# A Minibinder on the Helical Face of a Bacteriocin-Protection Protein

The surface covered by the binder lay mainly on two helices of a bacterial bacteriocin-protection protein. One was rich in alanine, while the other mixed nonpolar and charged side chains.

Target sequence: MSDTPQTTTPAPGSAPSAAASSPALPGGVVHELPADLAASLLADPPTAQLWRGLTPLGRNEFVCWVEDAKKPETRARRIRRTGEEMHEGKRRPCCWPGCKHRERTGR

Starting sequence of the 68-residue binder: QFRYDPNNPEQRRVRREVLREFQREIEREERTGRGRGRARRQFRSFVRIFPPEGDPEMRRFARRYLRQ

Co-folded model of the target and the binder:
Amino acid sequence: MSDTPQTTTPAPGSAPSAAASSPALPGGVVHELPADLAASLLADPPTAQLWRGLTPLGRNEFVCWVEDAKKPETRARRIRRTGEEMHEGKRRPCCWPGCKHRERTGR
Amino acid sequence: QFRYDPNNPEQRRVRREVLREFQREIEREERTGRGRGRARRQFRSFVRIFPPEGDPEMRRFARRYLRQ
């Protein structure tokens, strides 16, 4: 059983969103963590902690789900739902068929 | 997180820091033509999560770049 603890410190990237006093939040395998989702997670420390506990693949699925939204209202709702679903124990978005950009990203 | 609390200093700090990043990213997309509106799309959703209540700079920036 090998979990890859890639969630180690280094979180480079152009400017980590709003993690001025906290460690940066990790993104997915293919999808970089978008600034609006990052802001929502960081604004609630217990939710940020759950996000850090996801696998890279699970985080990628949530990011992909959020990014798939066309309207800003839907996107904001999915961002809110990301936090809610993690608090409900989910490790991936519920009832979503998966990332369309999954070119073998979740090896 | 259902409701942004403008009296929560941590939430205000997160909003301010992220707004500054959006300003940089959107202006970079305007200058280079790259990004295909990605930063604007994220900013539209960000404004719905963190409304620009009491922030004239954010309102001015949103008016310039969202044109809604």
């Amino acid at each position: 059983m090998s979990d890859t603890p890639q969630t180690t410190t280094p979180a480079p990237g152009s400017a980590p969103s709003a993690a001025a006093s906290s460690p940066a939040l990790p993104g997915g395998v293919v999808h970089e963590l978008p600034a609006d989702l990052a802001a929502s997670l960081l604004a609630d420390p217990p939710t940020a902690q759950l996000w850090r506990g996801l696998t890279p693949l699970g985080r990628n699925e949530f990011v992909c789900w959020v990014e798939d939204a066309k309207k800003p209202e839907t996107r904001a709702r999915r961002i809110r739902r990301t936090g809610e679903e993690m608090h409900e124990g989910k490790r991936r978005p519920c009832c979503w068929p998966g990332c369309k950009h999954r070119e073998r990203t979740g090896r | 997180q259902f409701r942004y609390d403008p009296n929560n200093p941590e939430q205000r700090r997160v909003r301010r820091e992220v707004l500054r990043e959006f300003q940089r990213e959107i202006e970079r997309e305007e200058r280079t033509g790259r990004g295909r509106g990605r930063a604007r799309r994220q900013f539209r959703s960000f404004v719905r999560i963190f409304p620009p209540e009491g922030d004239p700079e954010m309102r001015r920036f949103a008016r310039r770049y969202l044109r809604q």

Each candidate carried one mutation and was compared with the baseline, the best design up to that point. All structures and outcomes came from computational prediction and assessment of the interface, not from measurement.

## The alanine-rich patch and its margin

With binder Phe50 changed to Leu, the candidate seemed, in the prediction, to bind less strongly than the baseline. Phe50, in the loop after the second helix, had rested on target Ala39, Ser40 and Ala43, whereas Leu gave no reliable bound arrangement. These small residues may have needed a broad, flat ring to cover them.

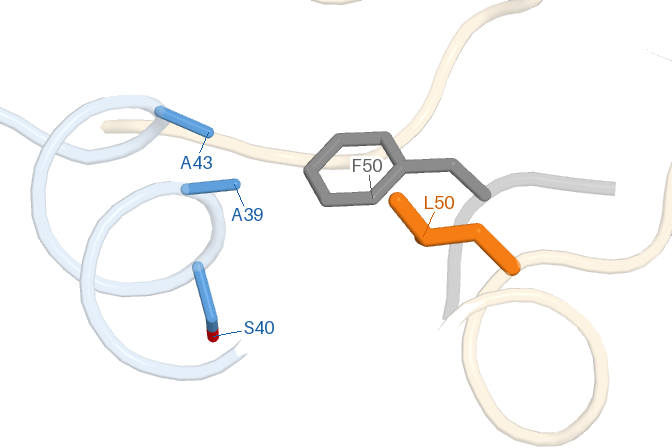
Phe50 to Leu, overlaid on the earlier pose beside Ala39, Ser40 and Ala43, with the old side chain gray, the new one orange and target residues blue. Dashes in these pictures mark polar contacts in a single prediction; the description keeps to bonds found in a majority of the models.

Mutating binder Phe50 to Tyr rendered the design less potent in the model. The ring was retained, yet the complex could not be placed with confidence. The added hydroxyl may have crowded the patch or lacked a polar partner, and Phe50 was kept.

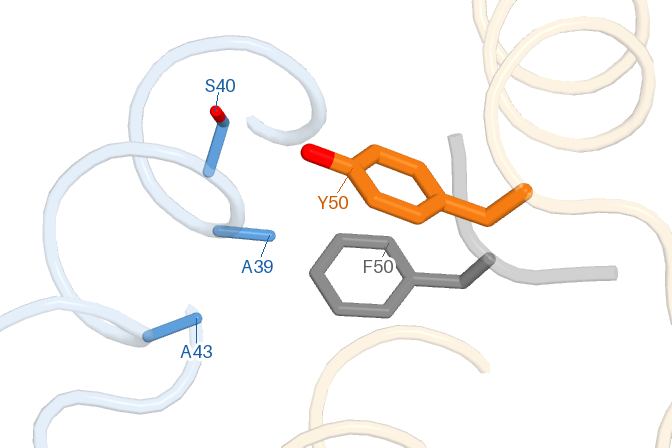
Phe50 to Tyr, overlaid on the earlier pose near target Ala39, Ser40 and Ala43.

Binder Glu17 to Arg brought a large gain in predicted affinity and became the baseline. This first-helix position had made no stable contact, but Arg grazed target Leu42, and binder Val14 gained contact with target Ala43. The helix may have settled more closely, although such modest changes did not fully explain the gain.

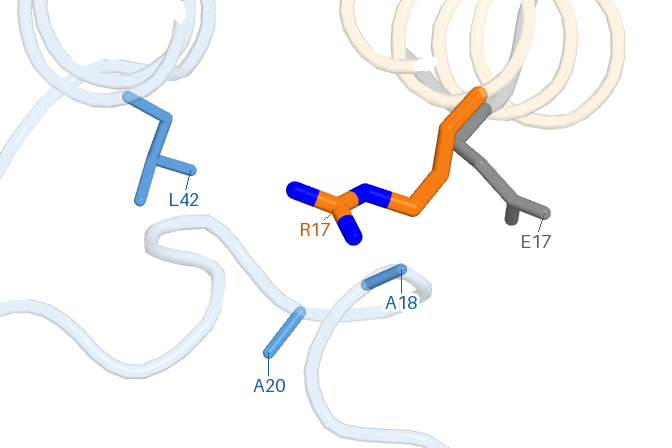
Glu17 to Arg, with target Ala18, Ala20 and Leu42.

## Around target Asp36 and the binder's N terminus

If binder Gln42 were changed to Tyr, modelled binding would probably be severely compromised. From the second helix, Gln42 had lain against target Pro34 and Asp36 and hydrogen-bonded to the Ala35 backbone. Tyr left the binding mode unresolved, perhaps because a rigid ring was too bulky there.

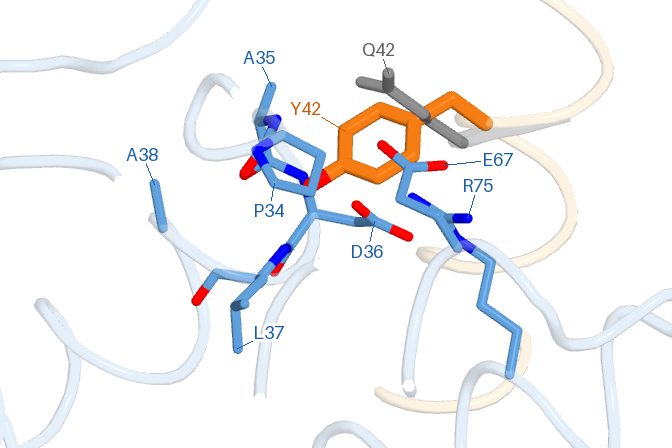
Gln42 to Tyr, superimposed on the earlier pose, with target residues including Pro34, Ala35 and Asp36.

The binder Ser45 to Ala candidate appeared to bind far less strongly in the model. Ser45, also in the second helix, had hydrogen-bonded to target Asp36 while touching Arg75 and Ala76, and no dependable pose survived the mutation. Since Ala lacks only the hydroxyl, that hydrogen bond was probably an anchor.

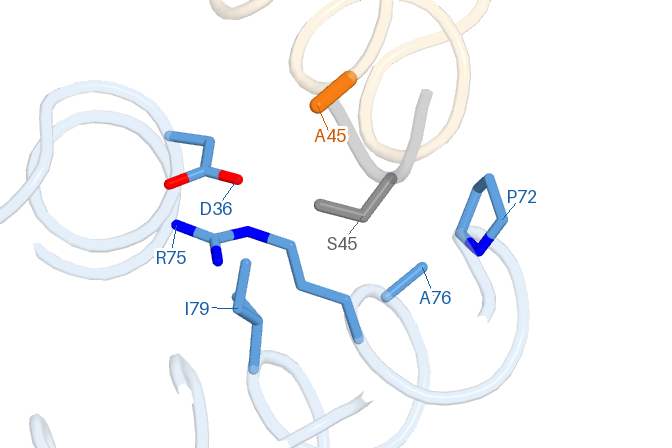
Ser45 to Ala, with target residues including Asp36, Arg75 and Ala76.

Binder Phe2 to Leu made the design much less potent by prediction. Phe2, in the N-terminal loop, had only brushed target Arg80 and Glu84, yet the Leu candidate had no credible docked position. Those light contacts did not account for the loss, though the ring may have helped to organize the loop.

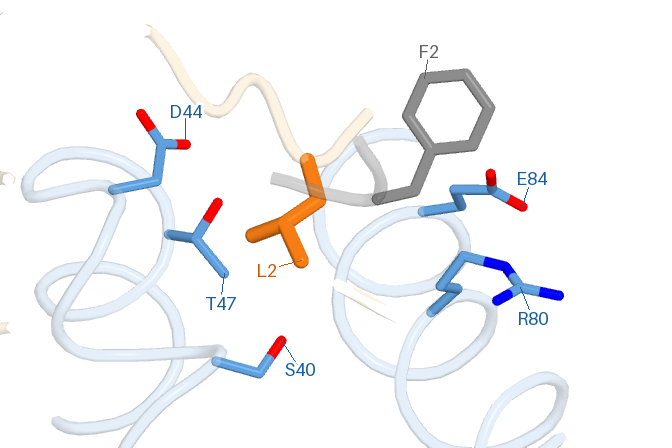
Phe2 to Leu, with target residues including Ser40, Arg80 and Glu84.

## The periphery and the second helix

For binder Leu19 to Phe, the result was a gain in predicted affinity, and the mutation was carried forward alongside Arg17. Neither residue at this first-helix position contacted the target consistently, but binder Phe46 recovered the contact with target Asp36 seen in the starting design. The benefit was presumably indirect, perhaps through packing within the binder.

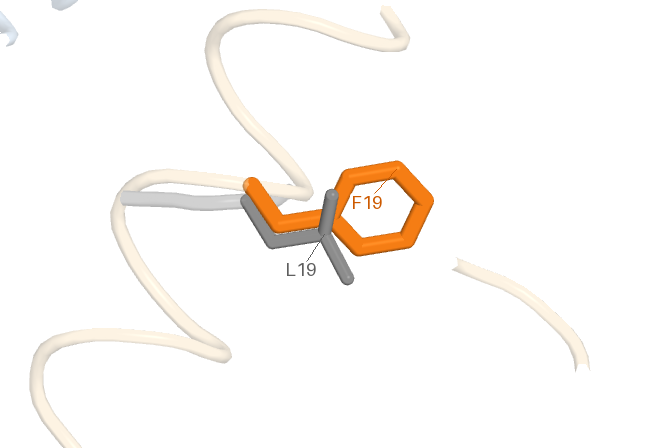
Leu19 to Phe, with no target residue close enough to be drawn.

Were binder Asp5 replaced by Asn, predicted binding would probably be almost unchanged, so the baseline stood. This loop position had no lasting target contact in either form. Elsewhere, binder Arg41 no longer lay near the like-charged target Arg75, and binder Gln42 lost touch with target Pro34, without net effect.

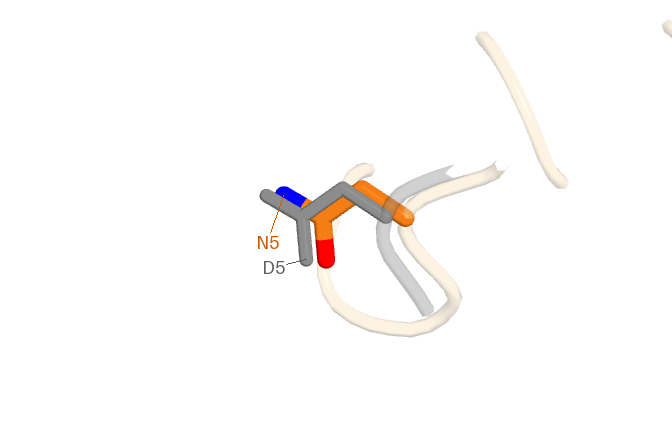
Asp5 to Asn, with no target residue near enough to be shown.

The binder Arg48 to Glu candidate seemed to bind about as strongly as the baseline in the model, and was not adopted. Arg48, in the second helix, had lain against target Pro72, Glu73 and Ala76, with a salt bridge to Glu73 and a hydrogen bond from its backbone to Arg80. Glu kept only the Ala76 contact, and binder Gln42 lost its links to target Pro34 and Ala35. The salt bridge thus appeared dispensable, possibly because water competes well for exposed charges.

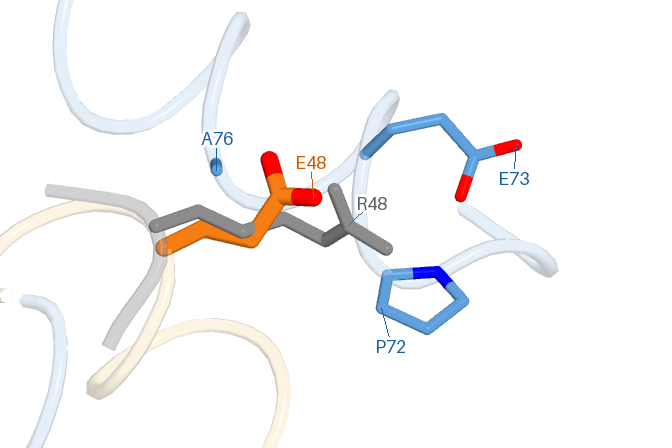
Arg48 to Glu, with target Pro72, Glu73 and Ala76.

Changing binder Phe46 to Asn rendered the design far less potent in the calculation. This second-helix ring had covered target Asp36 and Ala39, and the small, polar Asn yielded no well-defined complex. The loss of nonpolar surface at the center of the interface was the likely cause.

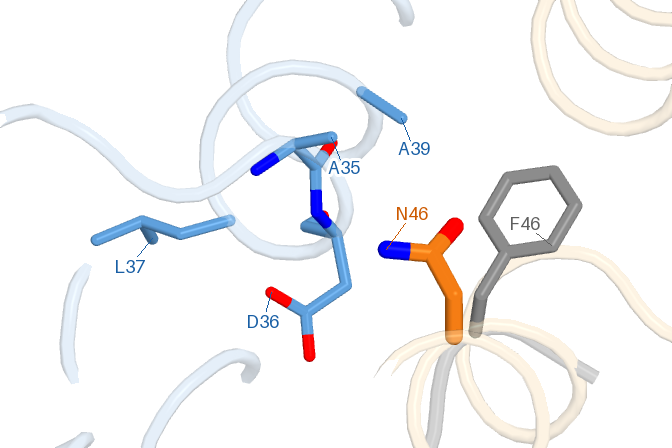
Phe46 to Asn, overlaid on the earlier pose near target Ala35, Asp36, Leu37 and Ala39.

Binder Phe46 to Lys produced a large loss of predicted affinity. Although Lys could in principle have paired with target Asp36, no trustworthy pose emerged. Together with the Asn result, this suggested that the site needed hydrophobic cover more than a polar or charged partner.

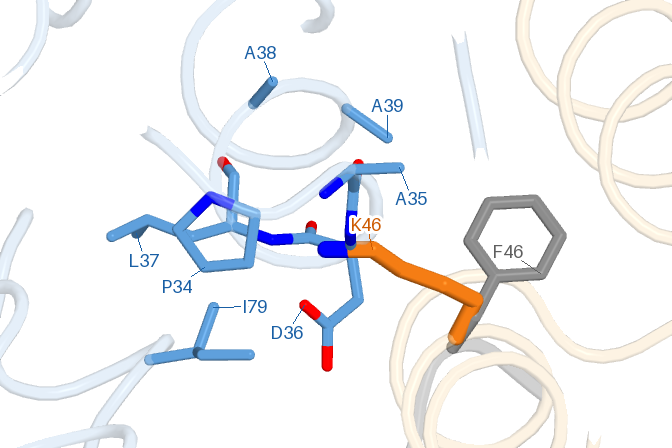
Phe46 to Lys, overlaid on the earlier pose, with target residues including Asp36, Ala39 and Ile79.

## The nonpolar contacts and their surroundings

If binder Phe50 to Tyr were introduced into the baseline carrying Arg17 and Phe19, computed binding would probably be greatly impaired. The contacts with target Ala39, Ser40 and Ala43 again gave way to an uncertain placement. The intervening mutations had evidently not made the hydroxyl acceptable.

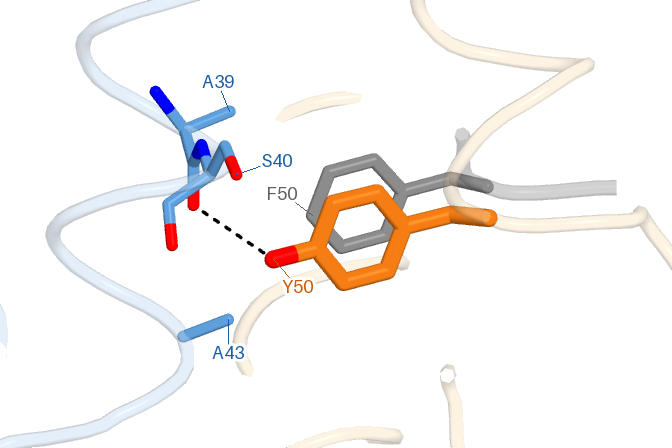
Phe50 to Tyr, with target Ala39, Ser40 and Ala43.

With binder Arg59 mutated to Glu, modelled binding seemed about as strong as before, and the baseline was retained. Neither side chain at this third-helix position engaged the target steadily, which probably explained the tolerance of a reversed charge.

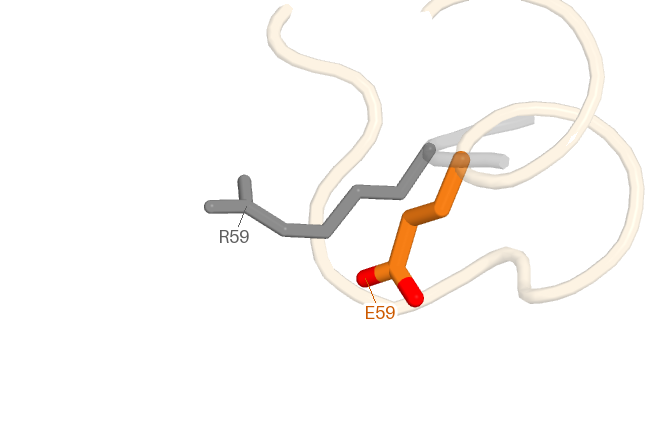
Arg59 to Glu, with no target residue within drawing range.

Binder Glu21 to Gln made the design more potent in the prediction and entered the baseline. Glu21, in the first helix, had no persistent contact, whereas Gln lightly touched target Ala35. Binder Arg41 was no longer close to target Arg75, and binder Gln42 lost its Pro34 contact and Ala35 hydrogen bond. A neutral amide may have suited this nonpolar edge better than a carboxylate, although the contacts did not settle the cause.

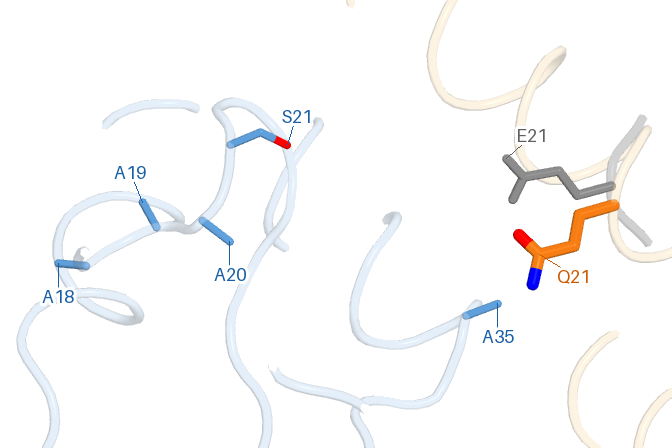
Glu21 to Gln, with target Ala35 and the stretch from Ala18 to Ser21.

Binder Ile49 to Asp led to a steep fall in predicted affinity. From the second helix, Ile49 had nestled against target Ala76 and Ile79, but Asp gave no convincing bound state. Burying a charge against these nonpolar residues was probably too costly, even with target Arg80 nearby.

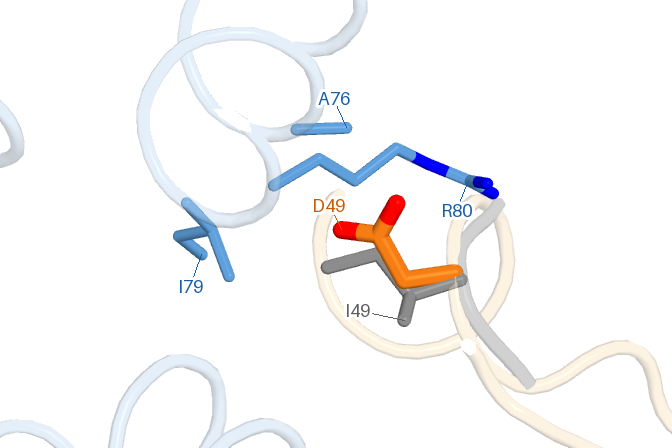
Ile49 to Asp, superimposed on the earlier pose beside target Ala76, Ile79 and Arg80.

Had binder Val18 been replaced by Ile, predicted binding would probably have stayed much the same, and Val was kept. Both side chains reached from the first helix to target Ala35 and Ala39. The extra carbon appeared to fit without adding anything useful.

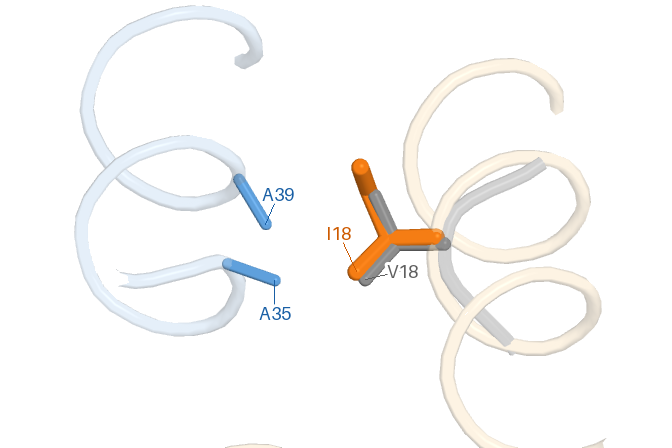
Val18 to Ile, with target Ala35 and Ala39.

## The interface as a whole

The best design combined Glu17 to Arg, Leu19 to Phe and Glu21 to Gln, all in the binder's first helix. Its interface was modelled with confidence, and it was predicted to bind far better than the starting design.

Its sequence was: QFRYDPNNPEQRRVRRRVFRQFQREIEREERTGRGRGRARRQFRSFVRIFPPEGDPEMRRFARRYLRQ

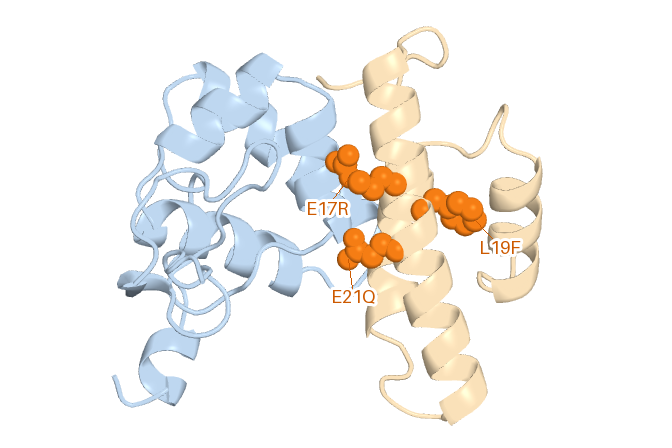
The whole final complex, with the target pale blue, the binder pale orange and the side chains that differ from the start as orange spheres.

The predictions favored hydrophobic cover for the target's small and nonpolar residues: binder Phe46 over Asp36 and Ala39, Phe50 over Ala39, Ser40 and Ala43, and Ile49 against Ala76 and Ile79. They also favored a hydroxyl at binder position 45 to engage target Asp36, and Phe over Leu at position 2. Binder Val14 and Phe22 extended the cover but were not varied, and position 18 accepted Val or Ile.

The predicted gains arose at the margins, with Arg at binder position 17, Phe at 19 and Gln at 21, while charge at positions 5, 48 and 59 mattered little. The changes to avoid, according to the models, were polar or charged side chains at 46, an acid at 49, a bulky ring at 42, removal of the hydroxyl at 45, and even the conservative replacement of Phe50 by Leu or Tyr.